Student: The target is an HMA domain-containing protein from Rothia.

Target sequence: MSTTTVKATGLTCNHCAMSVSEEVSEVPGVTGVTVDVVKDGVSTVTIEHEGTLNTQAVADAIVEAGFTPAV

Starting minibinder: SERKRRNATIGNRFVLAAVEHLDNNGFSSEIVERLFRDGERKVKAAAAEASVDRLIRTMDEILRDFLAAGPSEDVAAELRRIHEDAVRAALQ

Tutor: However plausible they seem, the structures and binding effects here are all computed, not measured.

Student: What do the binder mutations p.Phe36Tyr and p.Ala50Gly do to the strength of the complex?

Tutor: They are predicted to weaken it greatly. Phe36, on the binder's second helix, rests against target His15 and Met18, while Ala50 sits in a loop without lasting target contact. The variant cannot be placed reliably. Glycine may loosen the loop, but neither mutation is tested alone.

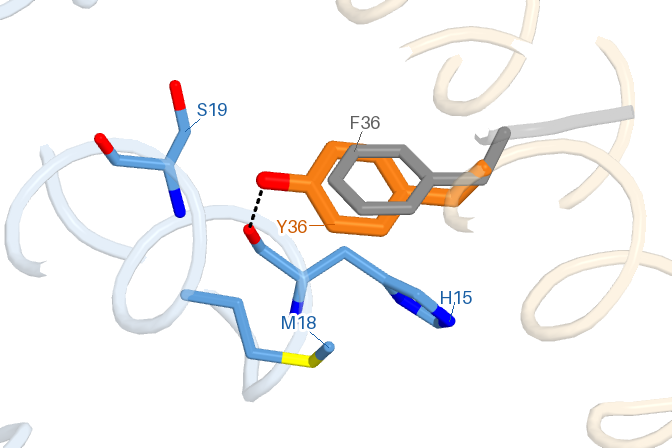
Close-up of p.Phe36Tyr, with the old side chain gray, the new one orange, and target His15, Met18 and Ser19 blue. These views use one predicted model apiece and draw its polar contacts as dashes; the description keeps to bonds found in a majority of the models.

Student: Assume p.Asn12Ala and p.Phe36Leu are introduced. Is binding predicted to drop?

Tutor: Yes, it is predicted to drop sharply. Asn12, on the binder's first helix, hydrogen-bonds to the target's Glu64 backbone and touches its Ala65. No dependable binding mode emerges, perhaps because alanine cannot make that bond and leucine lacks the aromatic face of binder Phe36.

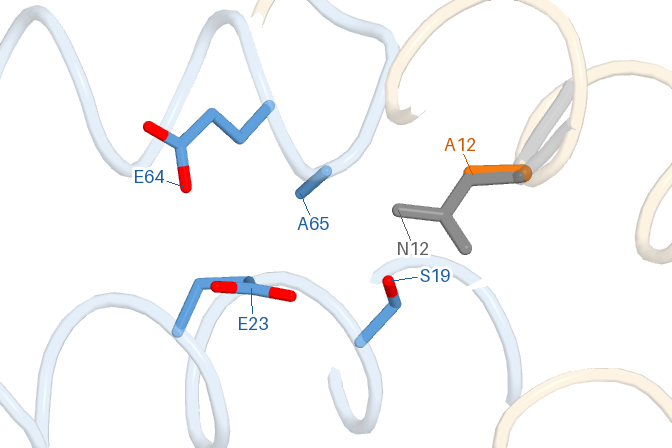
The p.Asn12Ala mutation, overlaid on the parent's pose, with target Ser19, Glu23, Glu64 and Ala65.

Student: Does p.Arg13Thr make this a better binder?

Tutor: No, a far worse one by prediction. Arg13, on the binder's first helix, lies against target Gly66 and hydrogen-bonds to its backbone. Threonine is probably too short to do the same, though the variant's placement is uncertain.

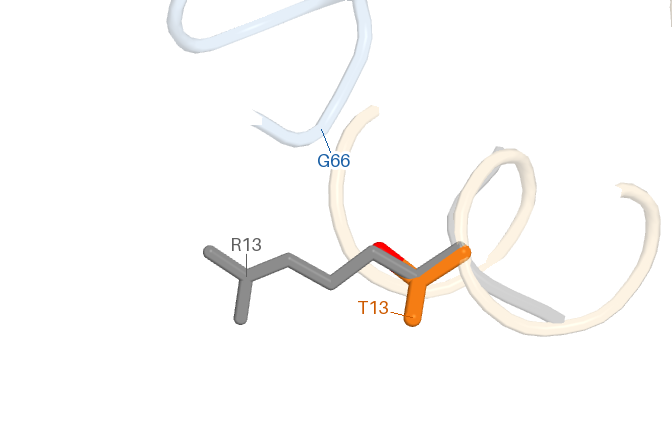
The p.Arg13Thr mutation, overlaid on the parent's pose, with target Gly66.

Student: How does the variant with p.Ala8Lys and p.Asn12Phe compare with the parent sequence in affinity?

Tutor: It is predicted to fall far short. Binder Ala8 and Asn12, a helical turn apart, both meet target Glu64. Larger side chains may crowd this spot, and phenylalanine gives up the hydrogen bond, but there is no trustworthy structure to check.

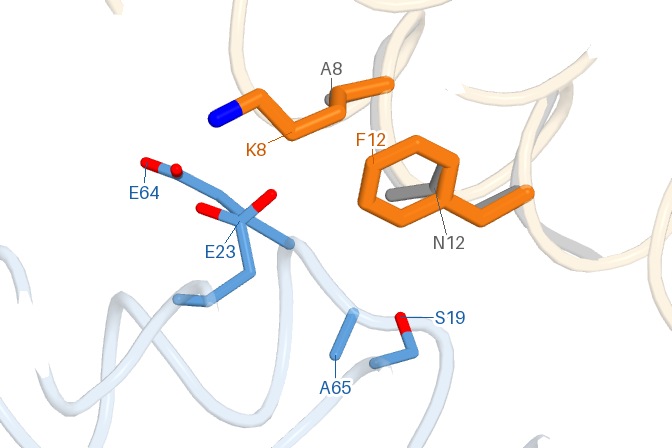
The p.Asn12Phe and p.Ala8Lys mutations, overlaid on the parent's pose, with target Glu64 and Ala65.

Student: What does p.Glu33Asp do to the strength of the complex?

Tutor: It strengthens the modelled complex, and this variant becomes the parent sequence. Glu33, on the binder's second helix, leans on target His15 and hydrogen-bonds to it. Aspartate keeps the bond without the packing. Being one carbon shorter, it may sacrifice less freedom of movement in holding the histidine.

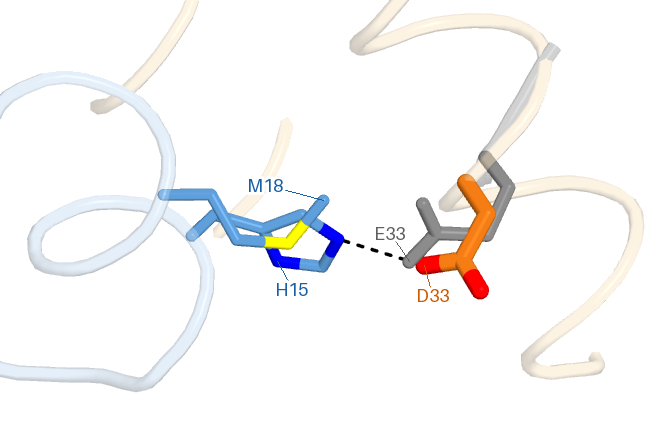
Close-up of p.Glu33Asp with target His15 and Met18.

Student: Suppose p.Arg5Ile and p.Leu16Met are introduced. Is binding predicted to drop?

Tutor: Yes, a steep drop is predicted. On the binder's first helix, Arg5 forms salt bridges with target Asp60 and Glu64, while Leu16 nestles among target His15, Cys16, Ser19 and Phe67. The variant has no clear docking position. Either the lost charge or methionine's different shape could be responsible.

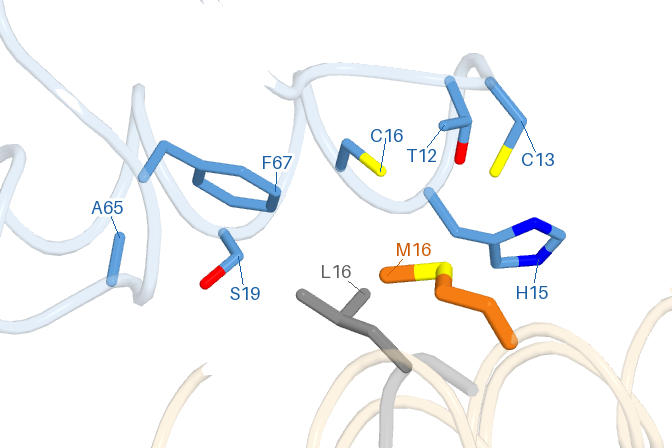
Close-up of p.Leu16Met with target His15, Cys16, Ser19 and Phe67.

Student: Do p.Lys4Arg and p.Phe36Tyr make this a better binder?

Tutor: Yes, they are predicted to, and both join the parent sequence. On the binder's first helix, Lys4 has no stable target partner, whereas Arg4 forms a salt bridge with target Glu64. Binder Tyr36 keeps the ring contacts with target His15 and Met18 and adds a hydrogen bond to target Glu22. Elsewhere, the first helix loses some packing, though its Thr9 now touches target Val63, and binder Glu40 comes near the like-charged target Glu22.

Either mutation could supply the gain. Tyrosine is evidently acceptable here, so its earlier poor showing may reflect p.Ala50Gly or the different parent.

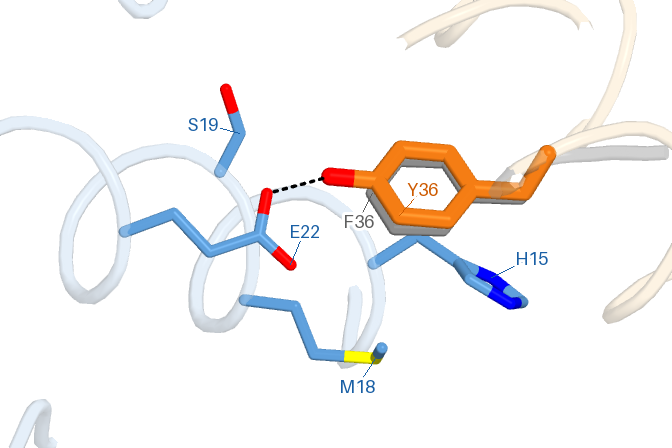
Close-up of p.Phe36Tyr with target His15, Met18, Ser19 and Glu22.

Student: How does the variant with p.Asn12Ser and p.Leu16Tyr compare with the parent sequence?

Tutor: Its expected affinity is far lower, and its position is unresolved. Serine may not reach the target's Glu64 backbone as asparagine does, and tyrosine may be too bulky for leucine's place among target His15, Ser19 and Phe67.

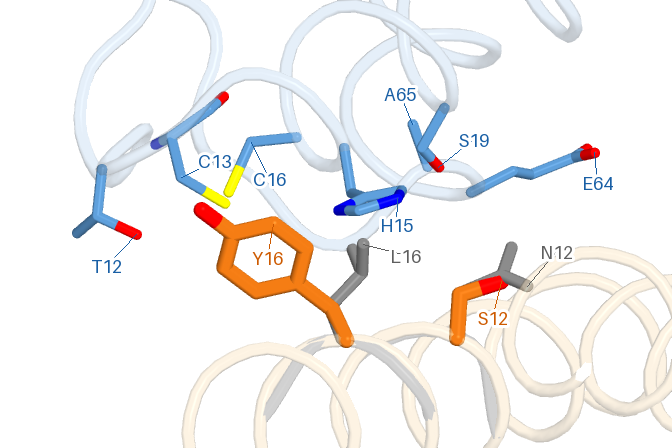
The p.Leu16Tyr and p.Asn12Ser mutations, overlaid on the parent's pose, with target His15, Ser19 and Glu64.

Student: What do p.Arg13Asn and p.Leu16Tyr do to the complex?

Tutor: They weaken it severely in the prediction, leaving no reliable arrangement. Tyrosine may again cause crowding, and asparagine may be too short to keep arginine's bond to target Gly66. The two effects cannot be separated.

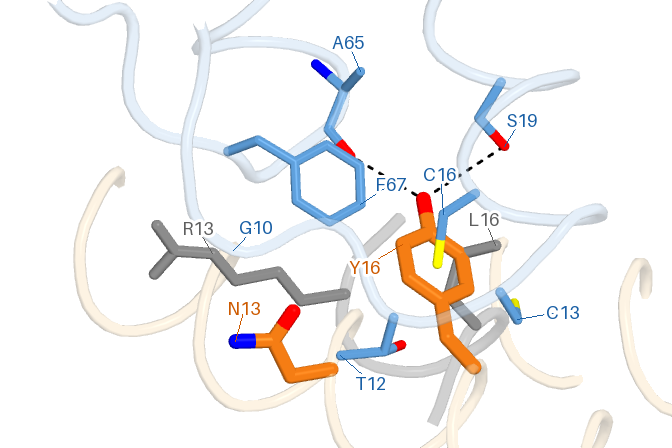
Close-up of p.Leu16Tyr and p.Arg13Asn with target Thr12, Cys16, Ser19 and Phe67.

Student: Assume p.Asn12Ile is introduced alone. Is binding predicted to drop?

Tutor: Yes, it is predicted to drop heavily. The new contacts are uncertain, but isoleucine's branched, nonpolar side chain cannot hydrogen-bond to the target's Glu64 backbone. As a lone mutation, it suggests that asparagine's amide or shape matters in its own right.

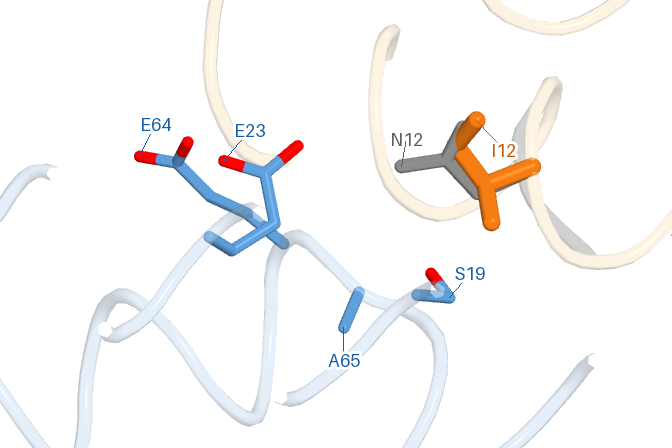
The p.Asn12Ile mutation, overlaid on the parent's pose, with target Ser19, Glu23, Glu64 and Ala65.

Student: Do p.Arg4Ile and p.Asn12Val make a better binder?

Tutor: No, a much worse one is predicted, with no settled fit. The parent holds target Glu64 through both positions, by a salt bridge and a backbone hydrogen bond. Neither hydrophobic replacement can supply those, which plausibly explains the loss.

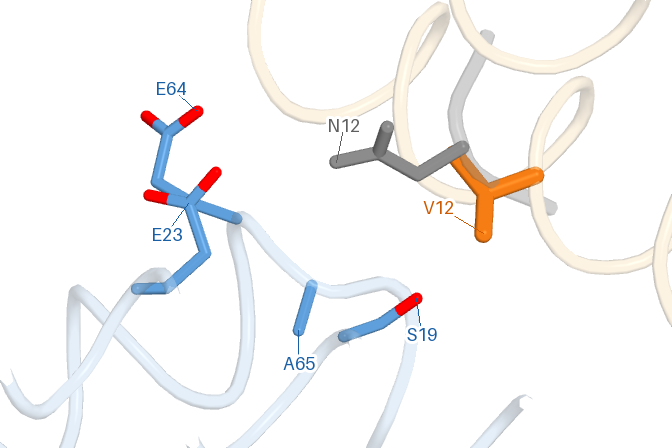
Close-up of p.Asn12Val with target Ser19, Glu23, Glu64 and Ala65.

Student: How does the variant with p.Glu40Met and p.Arg57Asp compare in affinity?

Tutor: It is predicted to outperform the parent sequence, and both mutations carry forward. Glu40, on the binder's second helix, puts negative charge near target Glu22 and Glu23. Neutral methionine only grazes target Ser19, so relief of repulsion seems likelier than better packing. Binder Thr9 also stops pressing against target Val63. Position 57, on the binder's third helix, has no persistent target contact before or after, but an indirect contribution remains possible.

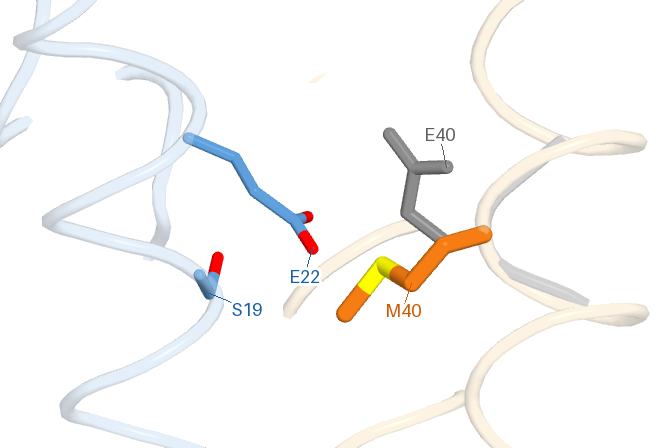
Close-up of p.Glu40Met with target Ser19 and Glu22.

Student: What do p.Thr9Ser and p.Arg13Gln do to the strength of the complex?

Tutor: They greatly reduce its computed strength. Binder Ser9 keeps threonine's hydrogen bond to the target's Val63 backbone and also touches its Glu64. Binder Gln13 still lies against target Gly66 but loses the backbone bond. That loss is the likelier cause, given the other replacements of Arg13, although serine may contribute.

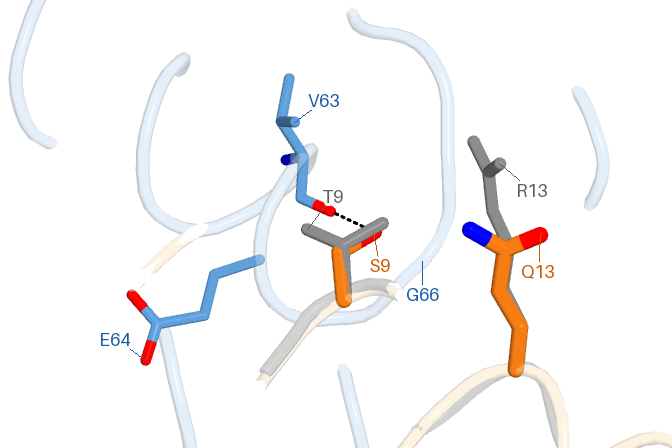
Close-up of p.Thr9Ser and p.Arg13Gln with target Val63, Glu64 and Gly66.

Student: If p.Leu16Asn is introduced, is binding predicted to drop?

Tutor: Yes, it is predicted to drop. Asparagine keeps contact with target Phe67 and hydrogen-bonds to the target's Ser19 and Cys16 backbone, but gives up leucine's packing against target His15 and Ser19. Among other shifts, binder Tyr36 loses its bond to target Glu22. Burying an amide means stripping away water, and the new bonds may not repay both that cost and the lost packing.

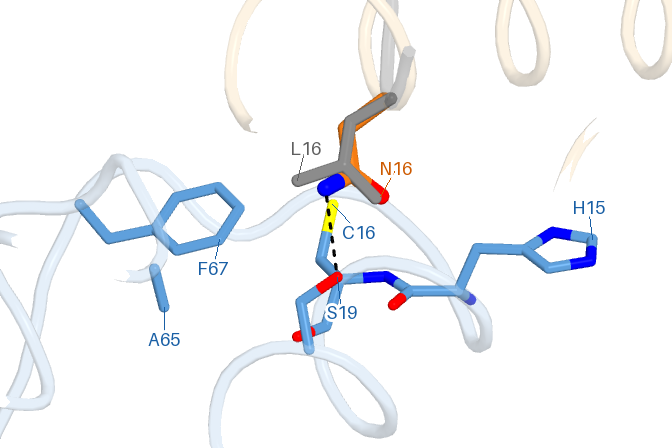
Close-up of p.Leu16Asn with target His15, Cys16, Ser19 and Phe67.

Student: Do p.Leu16Phe and p.Tyr36Phe make this a better binder?

Tutor: No, it is modelled as far worse, and its orientation is unclear. Phenylalanine at binder position 36 lacks the hydroxyl that bonds to the target's Glu22 and Ser19 backbone. Earlier parents dock with Phe36, however, so suspicion falls more on the bulky ring replacing binder Leu16.

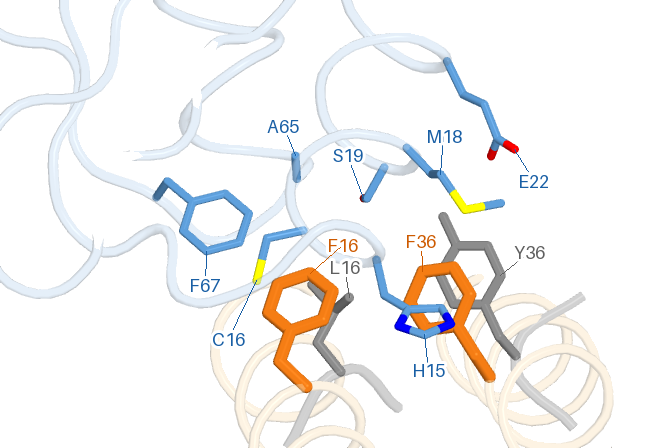
Close-up of p.Leu16Phe and p.Tyr36Phe with target His15, Met18, Ser19, Glu22 and Phe67.

Student: How does the variant with p.Arg5Gln and p.Glu20Ala compare with the parent sequence?

Tutor: It matches it closely in predicted affinity, and the parent stays. Binder Gln5 loses the salt bridges to target Asp60 and Glu64, but bonds to the former's backbone and still touches the latter. Further along the binder's first helix, Ala20 loses glutamate's hydrogen bond to target Thr12. These interactions appear dispensable, unless the mutations offset each other.

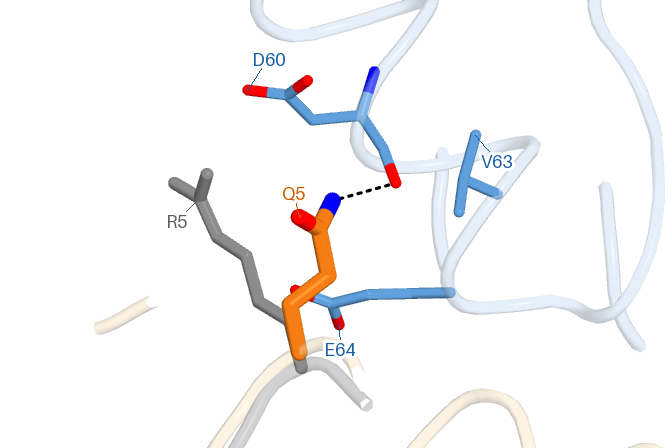
Close-up of p.Arg5Gln with target Asp60, Val63 and Glu64.

Student: What do p.Arg13Thr and p.Tyr36Arg do to the complex?

Tutor: They are expected to weaken it drastically, and no credible placement emerges. Threonine probably forfeits the bond to target Gly66, while arginine removes the ring resting on target His15 and Met18. Since p.Arg13Thr is already very damaging alone, this says little about p.Tyr36Arg.

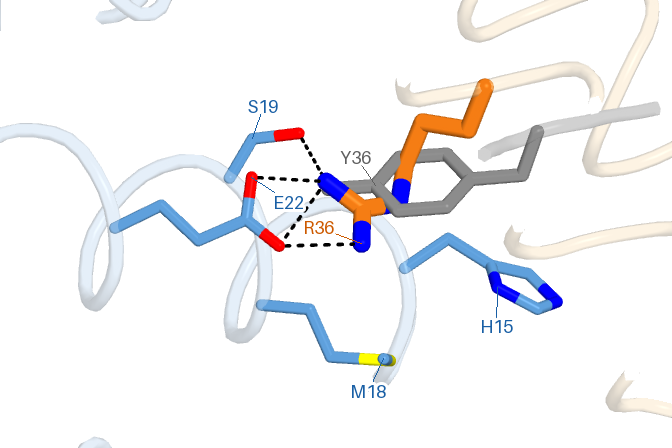
Close-up of p.Tyr36Arg with target His15, Met18, Ser19 and Glu22.

Student: Which variant ranks highest overall?

Tutor: The one carrying p.Lys4Arg, p.Glu33Asp, p.Phe36Tyr, p.Glu40Met and p.Arg57Asp. It is predicted to bind far better than the start, with a confidently modelled interface.

Its sequence: SERRRRNATIGNRFVLAAVEHLDNNGFSSEIVDRLYRDGMRKVKAAAAEASVDRLIDTMDEILRDFLAAGPSEDVAAELRRIHEDAVRAALQ

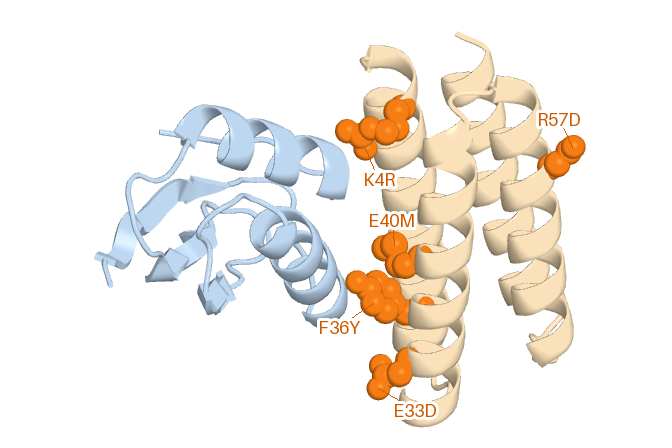
The whole final complex, with the target pale blue, the binder pale orange and side chains that differ from the start as orange spheres.

Student: What does this target want from a binder?

Tutor: The predictions favor a first helix whose Thr9, Asn12 and Arg13 hydrogen-bond to the target's backbone at Val63, Glu64 and Gly66, respectively. Binder position 16 suits a medium-sized hydrophobic side chain, leucine, against target His15, Ser19 and Phe67. Arginines at binder positions 4 and 5 complement the acidic patch of target Asp60 and Glu64, although glutamine at 5 is tolerated alongside alanine at 20.

On the binder's second helix, they favor a short acid at 33 for target His15, tyrosine at 36 for target His15, Met18 and Glu22, and an uncharged residue at 40, though the last two are only tested in pairs. Binder Lys44 forms a salt bridge with target Glu26 but is never varied.

They argue against acidic side chains facing target Glu22 and Glu23, against aromatic or polar residues at binder position 16, and above all against replacing binder Asn12 or Arg13.